The binder in this run covered a mostly helical patch on a DUF7674 domain-containing protein from Siphonobacter. Phenylalanine, isoleucine, valine and leucine side chains made that surface greasy, with histidines and charged residues around them. The binder was a 79-residue minibinder. All structures were computed, and the effect of each swap was judged from those models, with nothing measured at the bench.

Target sequence: MEIRNADVVPLVRTRVPEAQGDLARISPELGPCKVMALLSELTHRFADHHDFIAVKHCFVAADELLADGSHQIRNAVCANYVYSLASLLDRHDESAEVLIHLMPLQLRSEYIRQISNSLP

Starting binder: PFRFVRRFVEAVERGEAPAPELRRLILEAYREVKAAGDRERLHYATRGKRGADEFDDDEFMAVARFVARQLRKIEDRRA

Predicted structure:
């Protein structure tokens, strides 16, 4: 079952109850790129406060979209969410071990693929 | 009260399965560490608590080591 653009906001709302207030204000029509950028911002804020359950919920939402999303949605996850994960780990070095262990399989694989491509 | 976190981490590093009571105590210590940060953001304190027991064993071990590091920093400041 493929996730479509209209399904992205409802899915993120369901997976990340900790951000219900932030997500209630956005249109379900908001494009996947902007939703993923918002999810990245939320993930950084949760990590700042050591709310690792909320971070895990964000990672699971991104992983599900990466696994079952349309090509457009998967591209948005890779470009706007996974791309920011190196910055996340740098800014939260005390939590970096936890953050890495919280990444589900497909999200972590894409992260590793991206950092490997940036090396000679 | 947080000495059990070190015993838990050491036992798992030796390949021992942690006792269920020890897991619960470590989660309580994690909630205390998190609560200190949450005093600055009230809405997370009221909404984000439900999922604390959703960590699998690998995730839980990483959280336990994080908690141990935070507790060591507190002990070092008191020395």
């Amino acid at each position: 079952m493929e996730i479509r653009n209209a399904d992205v906001v409802p899915l993120v709302r369901t997976r990340v109850p900790e951000a219900q207030g932030d997500l209630a204000r956005i249109s379900p029509e908001l494009g996947p790129c902007k939703v993923m950028a918002l999810l990245s911002e939320l993930t950084h804020r949760f990590a700042d406060h050591h709310d690792f359950i909320a971070v895990k919920h964000c990672f699971v939402a991104a992983d599900e979209l990466l696994a079952d999303g349309s090509h457009q949605i998967r591209n948005a996850v890779c470009a706007n969410y996974v791309y920011s994960l190196a910055s996340l780990l740098d800014r939260h070095d005390e939590s970096a071990e936890v953050l890495i262990h919280l990444m589900p399989l497909q999200l972590r694989s894409e992260y590793i693929r991206q950092i490997s491509n940036s090396l000679p | 009260p947080f000495r059990f976190v070190r015993r838990f981490v050491e036992a798992v590093e030796r390949g021992e399965a942690p006792a269920p009571e020890l897991r619960r105590l470590i989660l309580e210590a994690y909630r205390e560490v998190k609560a200190a940060g949450d005093r600055e953001r009230l809405h997370y304190a009221t909404r984000g608590k439900r999922g604390a027991d959703e960590f699998d064993d690998d995730e839980f071990m990483a959280v336990a080591r994080f908690v141990a590091r935070q507790l060591r920093k507190i002990e070092d400041r008191r020395a």

In the starting model, the binder's fourth helix lay across target F52, V98 and L102 and formed salt bridges with target K56, E94 and E97. Binder F55, in the preceding loop, added hydrophobic contact, while Y30 and K34 on the second helix reached the target's H50 to F52 stretch. This design was the current lead going in, and each round was built on the lead and compared with it.

Round 1 combined R41P/V63L/Q70F. Binder R41, on the third helix, only grazed target H49. On the fourth helix, V63 brushed target F52 and V98, and Q70 brushed target E94. Predicted binding was weaker, and the model could not place the variant with confidence. Proline can disrupt a helix and the other swaps added bulk, but the blame could not be assigned to any one of them.

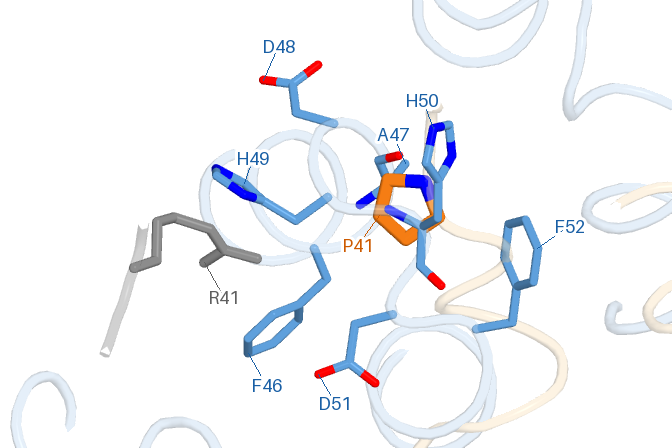
R41P is shown near target H49, H50 and D51 with the variant laid onto the earlier pose, the old side chain in gray, the new one in orange and target residues in blue. The close-ups each come from a single predicted structure, whose polar contacts are dashed; the discussion ignores those that don't recur across predictions.

Round 2 tried R41Y alone, putting an aromatic ring in place of the arginine that skimmed target H49. The result was a predicted loss, with no reliable docking. So slight an original contact did little to explain it.

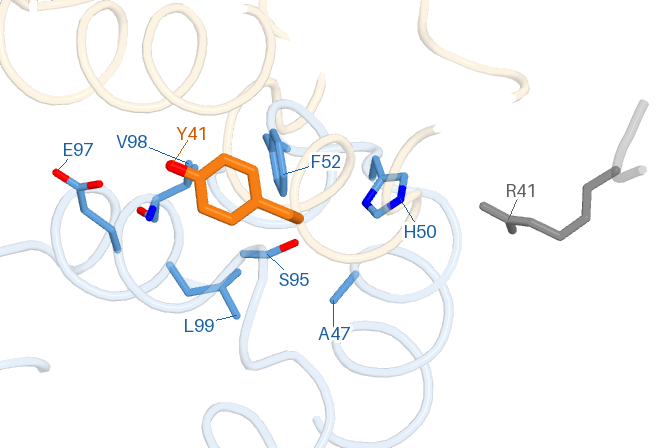
R41Y is shown with the variant overlaid on the earlier pose, alongside target H50, F52 and V98.

In round 3, R41M replaced the same arginine beside target H49 with a flexible, uncharged chain. This variant was predicted to bind more weakly and had no dependable pose. Proline, tyrosine and methionine all removed a positive charge, so that charge may have mattered, although no salt bridge to the target supported the idea.

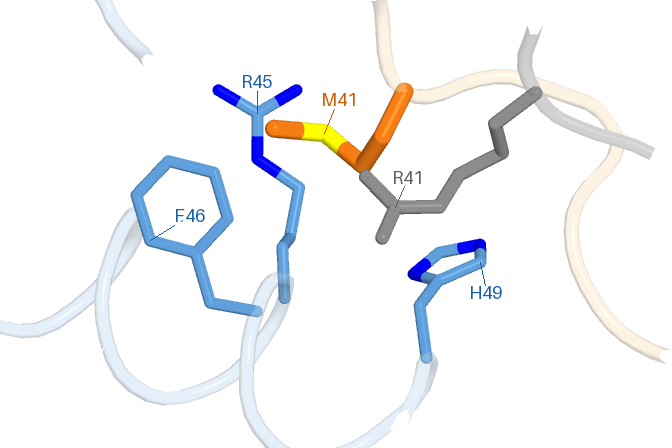
R41M is shown with target R45, F46 and H49.

Round 4 was A62V, on the fourth helix, where the alanine nestled against target E97, V98 and H101. Predicted binding weakened and the placement became uncertain. The likely reason was space: a methyl group let the helix lie close to the target, and a branched valine could have propped it away.

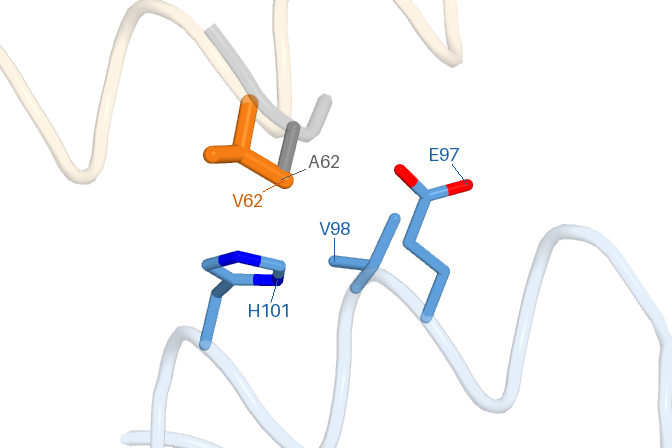
A62V is shown beside target E97, V98 and H101.

Round 5 made the swap D56F in the loop before the fourth helix, where the aspartate barely reached target K56. It came out as a predicted loss, without a trustworthy pose. Aspartate may have suited the loop or the nearby positive charge better than a large hydrophobic ring, but the contact was too faint to say.

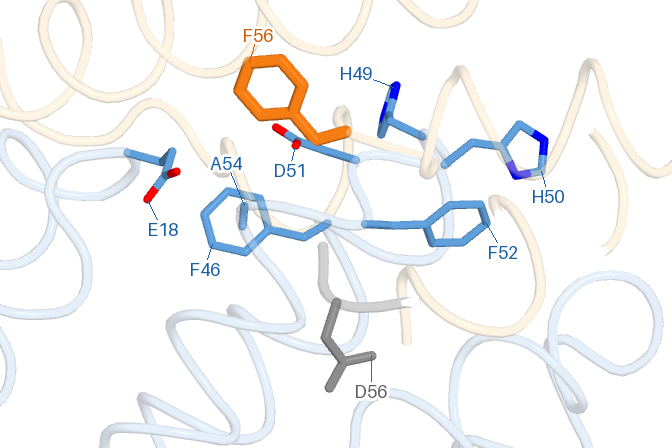
D56F is shown with the variant superposed on the earlier pose, with target E18, H50, D51 and F52.

Round 6 reversed a charge with E59K. This fourth-helix glutamate had lain against target K56 and L102 and formed a salt bridge with K56. The variant was predicted to bind more weakly, and no convincing complex emerged. A lysine facing another lysine could have been repelled, and its charged tip offered little to the neighboring leucine.

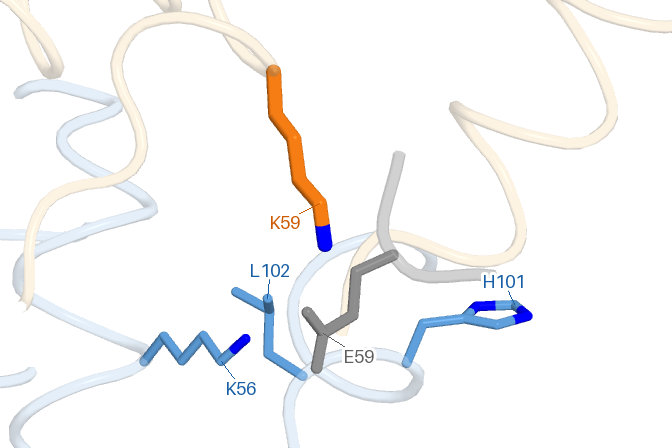
E59K is shown near target K56, H101 and L102, with the variant placed on the earlier pose.

Round 7 tested F66N. The phenylalanine sat in the middle of the fourth helix, touching target H50, F52, E94 and V98. A predicted loss followed, and the binder's position was unresolved. A small polar amide probably could not replace a broad ring against the target's aromatic and aliphatic side chains.

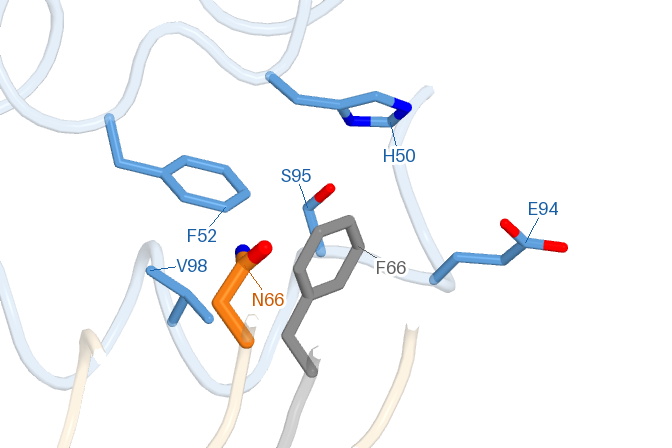
F66N is shown on the earlier pose, among target H50, F52, E94 and V98.

Round 8 changed the fourth helix with E59V/F66I/Q70R. Binder E59 had paired with target K56 and touched L102, F66 had covered the patch around target F52 and V98, and Q70 had grazed target E94. Predicted binding was weaker, with no settled pose to inspect. Losing the ring at 66 was a plausible cause given round 7, but the swaps could not be judged separately.

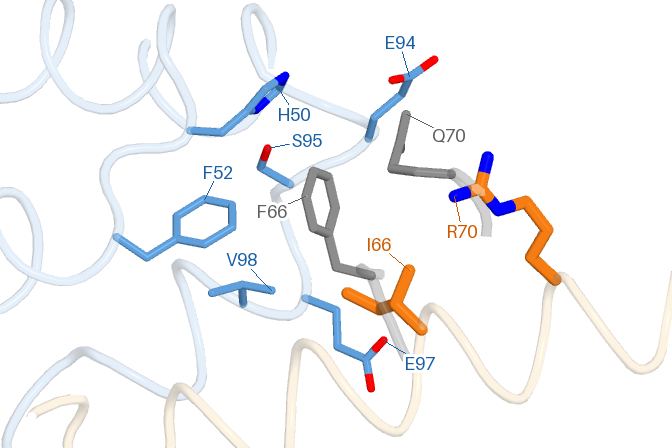
F66I and Q70R are shown with the variant laid onto the earlier pose, near target F52, E94, E97 and V98.

Round 9 was G37I, in the loop between the second and third helices, where glycine made no consistent contact with the target. The outcome was a predicted loss and an uncertain docking. Contacts offered no explanation, though glycine can take backbone angles that isoleucine cannot, so the turn may have been strained.

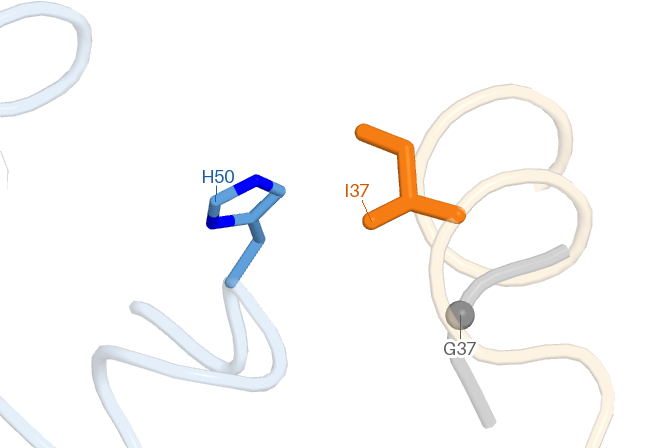
G37I is shown with target H50.

Round 10 returned to the ring that rested on target H50, F52, E94 and V98, this time with F66R. The design was predicted to bind more weakly, and the model found no firm placement. Arginine could in principle pair with target E94, but this position seemed to need a broad nonpolar face more than a charge.

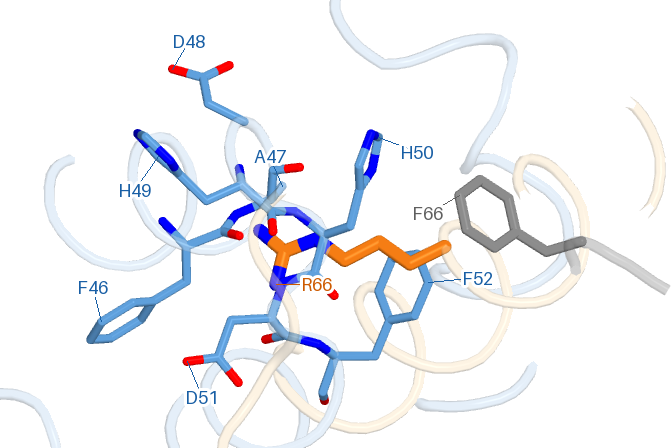
F66R is shown with the variant overlaid on the earlier pose, with target H49, H50, D51 and F52.

In round 11, E59L put a hydrophobic residue where glutamate had met target K56 and L102. Predicted binding fell, again without a reliable pose. The swap removed the salt bridge, and in this version of the binder the leucine apparently did not make up for it.

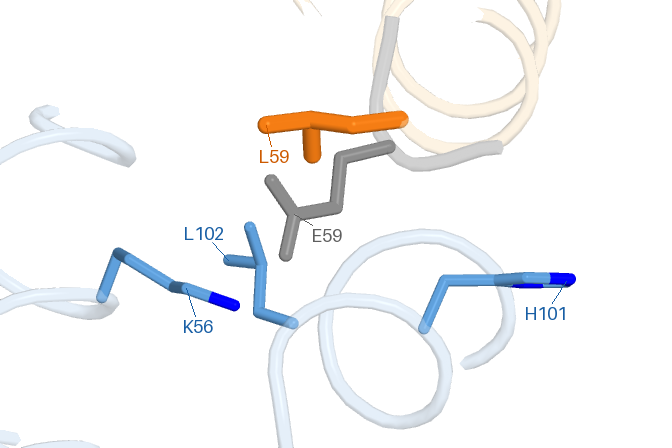
E59L is shown beside target K56, H101 and L102.

Round 12 moved to the second helix with Y30L. The tyrosine had hydrogen-bonded to the backbone of target H50 and F52 and leaned on F52. Predicted binding was essentially unchanged, so the starting design remained the current lead. L30 made no lasting contact, and binder K34 lost its salt bridge and packing with target D51. Meanwhile, binder Y44 settled against target D51, and binder A45 touched target F52 and formed a backbone hydrogen bond with target H50. The third helix seemed able to compensate for what the second gave up.

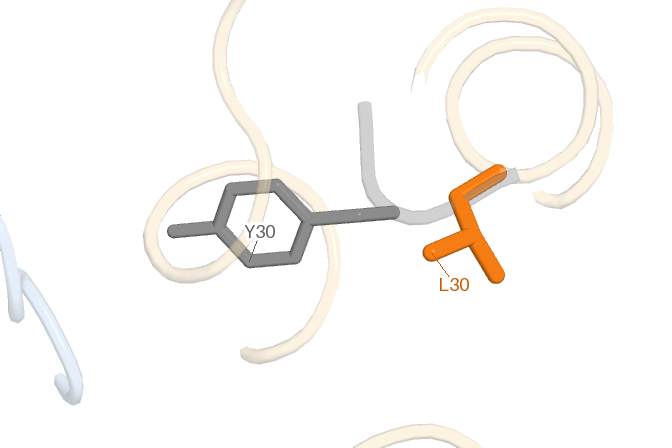
Y30L is shown with the old binder laid onto the new pose, with no target residue near enough to be drawn.

Round 13 combined P18S/R31E/F55L. Neither binder P18, in a loop, nor R31, on the second helix, had steady contact with the target, while F55 lay on target F52, I53 and L102. This gave a large predicted gain, and the variant became the current lead, with all three swaps carried forward.

The binder shifted on the target. L55 kept contact with target I53 and L102 but left F52, against which binder V63 now packed. Binder Y30 lost its hold on target H50 and F52, and binder R47 gained hydrogen bonds to the backbone of target H49 and H50. The smaller leucine may have allowed this reseating. However, S18 and E31, though still away from the interface, could have affected the binder's shape or charge, so the credit belonged to the set.

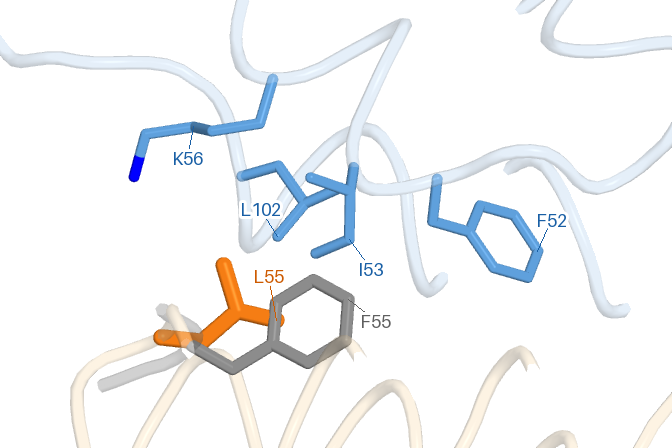
F55L is shown among target F52, I53, K56 and L102.

Round 14 introduced F66E into the new lead, where the ring still touched target H50, F52, E94 and V98. Predicted binding was much weaker. The glutamate retained contact with target F52 and V98 but brought its negative charge close to target E94. The third helix also rearranged: binder R47 lost its backbone hydrogen bonds to the target and moved against target D51, while binder H43 bonded to the backbone of target H49. Repulsion probably contributed, but the feature shared by every swap at 66 was loss of the aromatic ring.

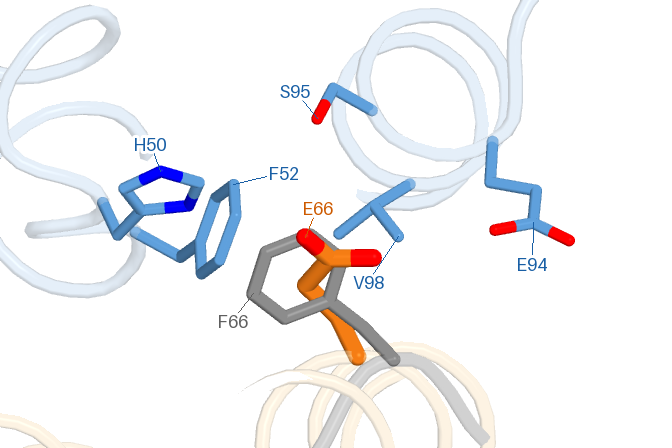
F66E is shown with target H50, F52, E94, S95 and V98.

Round 15 tried E59V by itself. In the current lead, the glutamate formed a salt bridge with target K56 and touched target L102. The variant was predicted to bind far more tightly and took over as the current lead. V59 packed against target H101 and L102, binder A62 gained contact with target E97, and binder H43 and Y44 engaged target H50. In exchange, binder R50 lost a salt bridge with target E18, R47 lost its bond to the target H50 backbone, and F66 came off target V98.

A compact nonpolar side chain seemed to suit the H101 and L102 surface well enough to outweigh the pairing with target K56. Hydrophobicity alone was not a sufficient explanation, since leucine here had brought a predicted loss, as had valine within round 8. Both were tried on the starting design, so valine's shape, the shifted pose and the retained F66 could each have mattered.

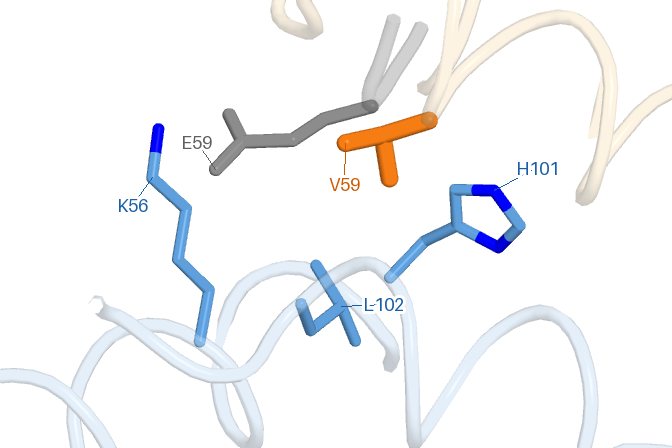
E59V is shown next to target K56, H101 and L102.

Round 16 repeated A62V on this lead, where the alanine sat against target E97, V98 and H101. It produced a large predicted loss and no credible pose. The same direction of change in both backgrounds supported the inference that there was little room for more than a methyl group.

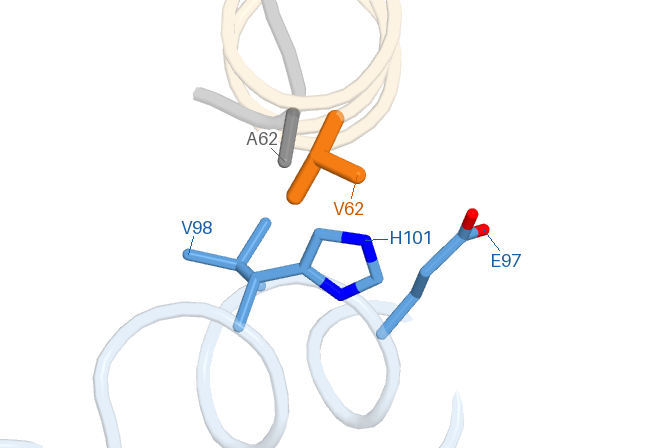
A62V is shown with target E97, V98 and H101.

Round 17 tested V63Y at the neighboring position, where valine packed on target F52 and V98. Predicted binding dropped sharply, and the model could no longer dock the binder reliably. Tyrosine was probably too bulky for the space, a reading consistent with the loss in round 1, which included the larger leucine among its swaps.

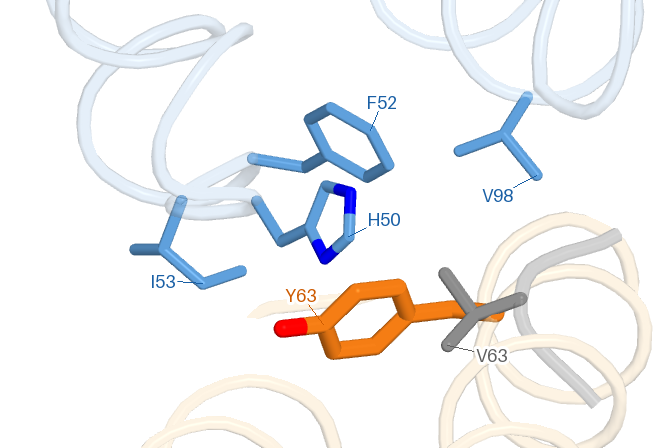
V63Y is shown among target H50, F52, I53 and V98.

The best design overall was the round 15 lead, carrying P18S/R31E/F55L/E59V. It had a confidently modelled interface and was predicted to bind far more tightly than the starting binder.

Final binder: PFRFVRRFVEAVERGEASAPELRRLILEAYEEVKAAGDRERLHYATRGKRGADELDDDVFMAVARFVARQLRKIEDRRA

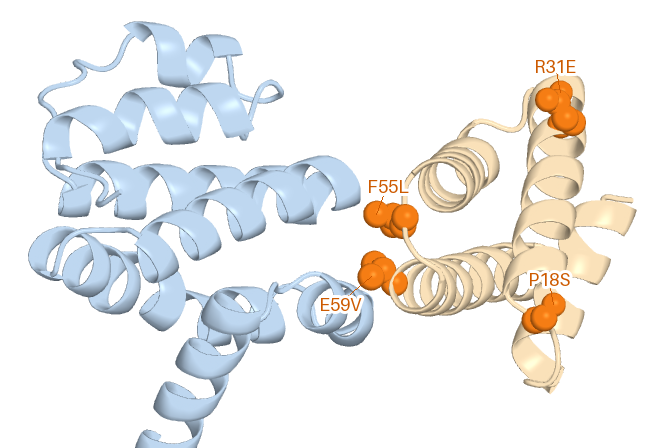
The whole final complex is shown with the target in pale blue, the binder in pale orange and the side chains that differ from the start as orange spheres.

For this target, the predictions favored a closely seated fourth helix with side chains matched to the available space. That meant valine at binder 59 against target H101 and L102, alanine at 62 against target E97, V98 and H101, and valine at 63 against target F52 and V98. At 66 they favored phenylalanine, spanning target H50, F52, E94 and S95. Binder L55 covered target I53, though its benefit was never isolated.

Polar contacts bordered that core in the best model. Binder R65 and K73 paired with target E97 and E94, and binder R69 bonded to the backbone of target E94. On the third helix, H43, Y44 and R47 gathered around target H49 and H50, and R50 paired with target D51. These positions were not varied, so their individual worth remained unknown.

The predictions argued against extra bulk at binder 62 or 63, lysine at 59, and replacing the ring at 66, including with an acid beside target E94. They also favored leaving binder G37, R41 and D56 alone despite their scant contact. The hydrogen bonds from binder Y30 appeared dispensable, as did the salt bridge to target K56 once the pose had shifted and valine occupied position 59.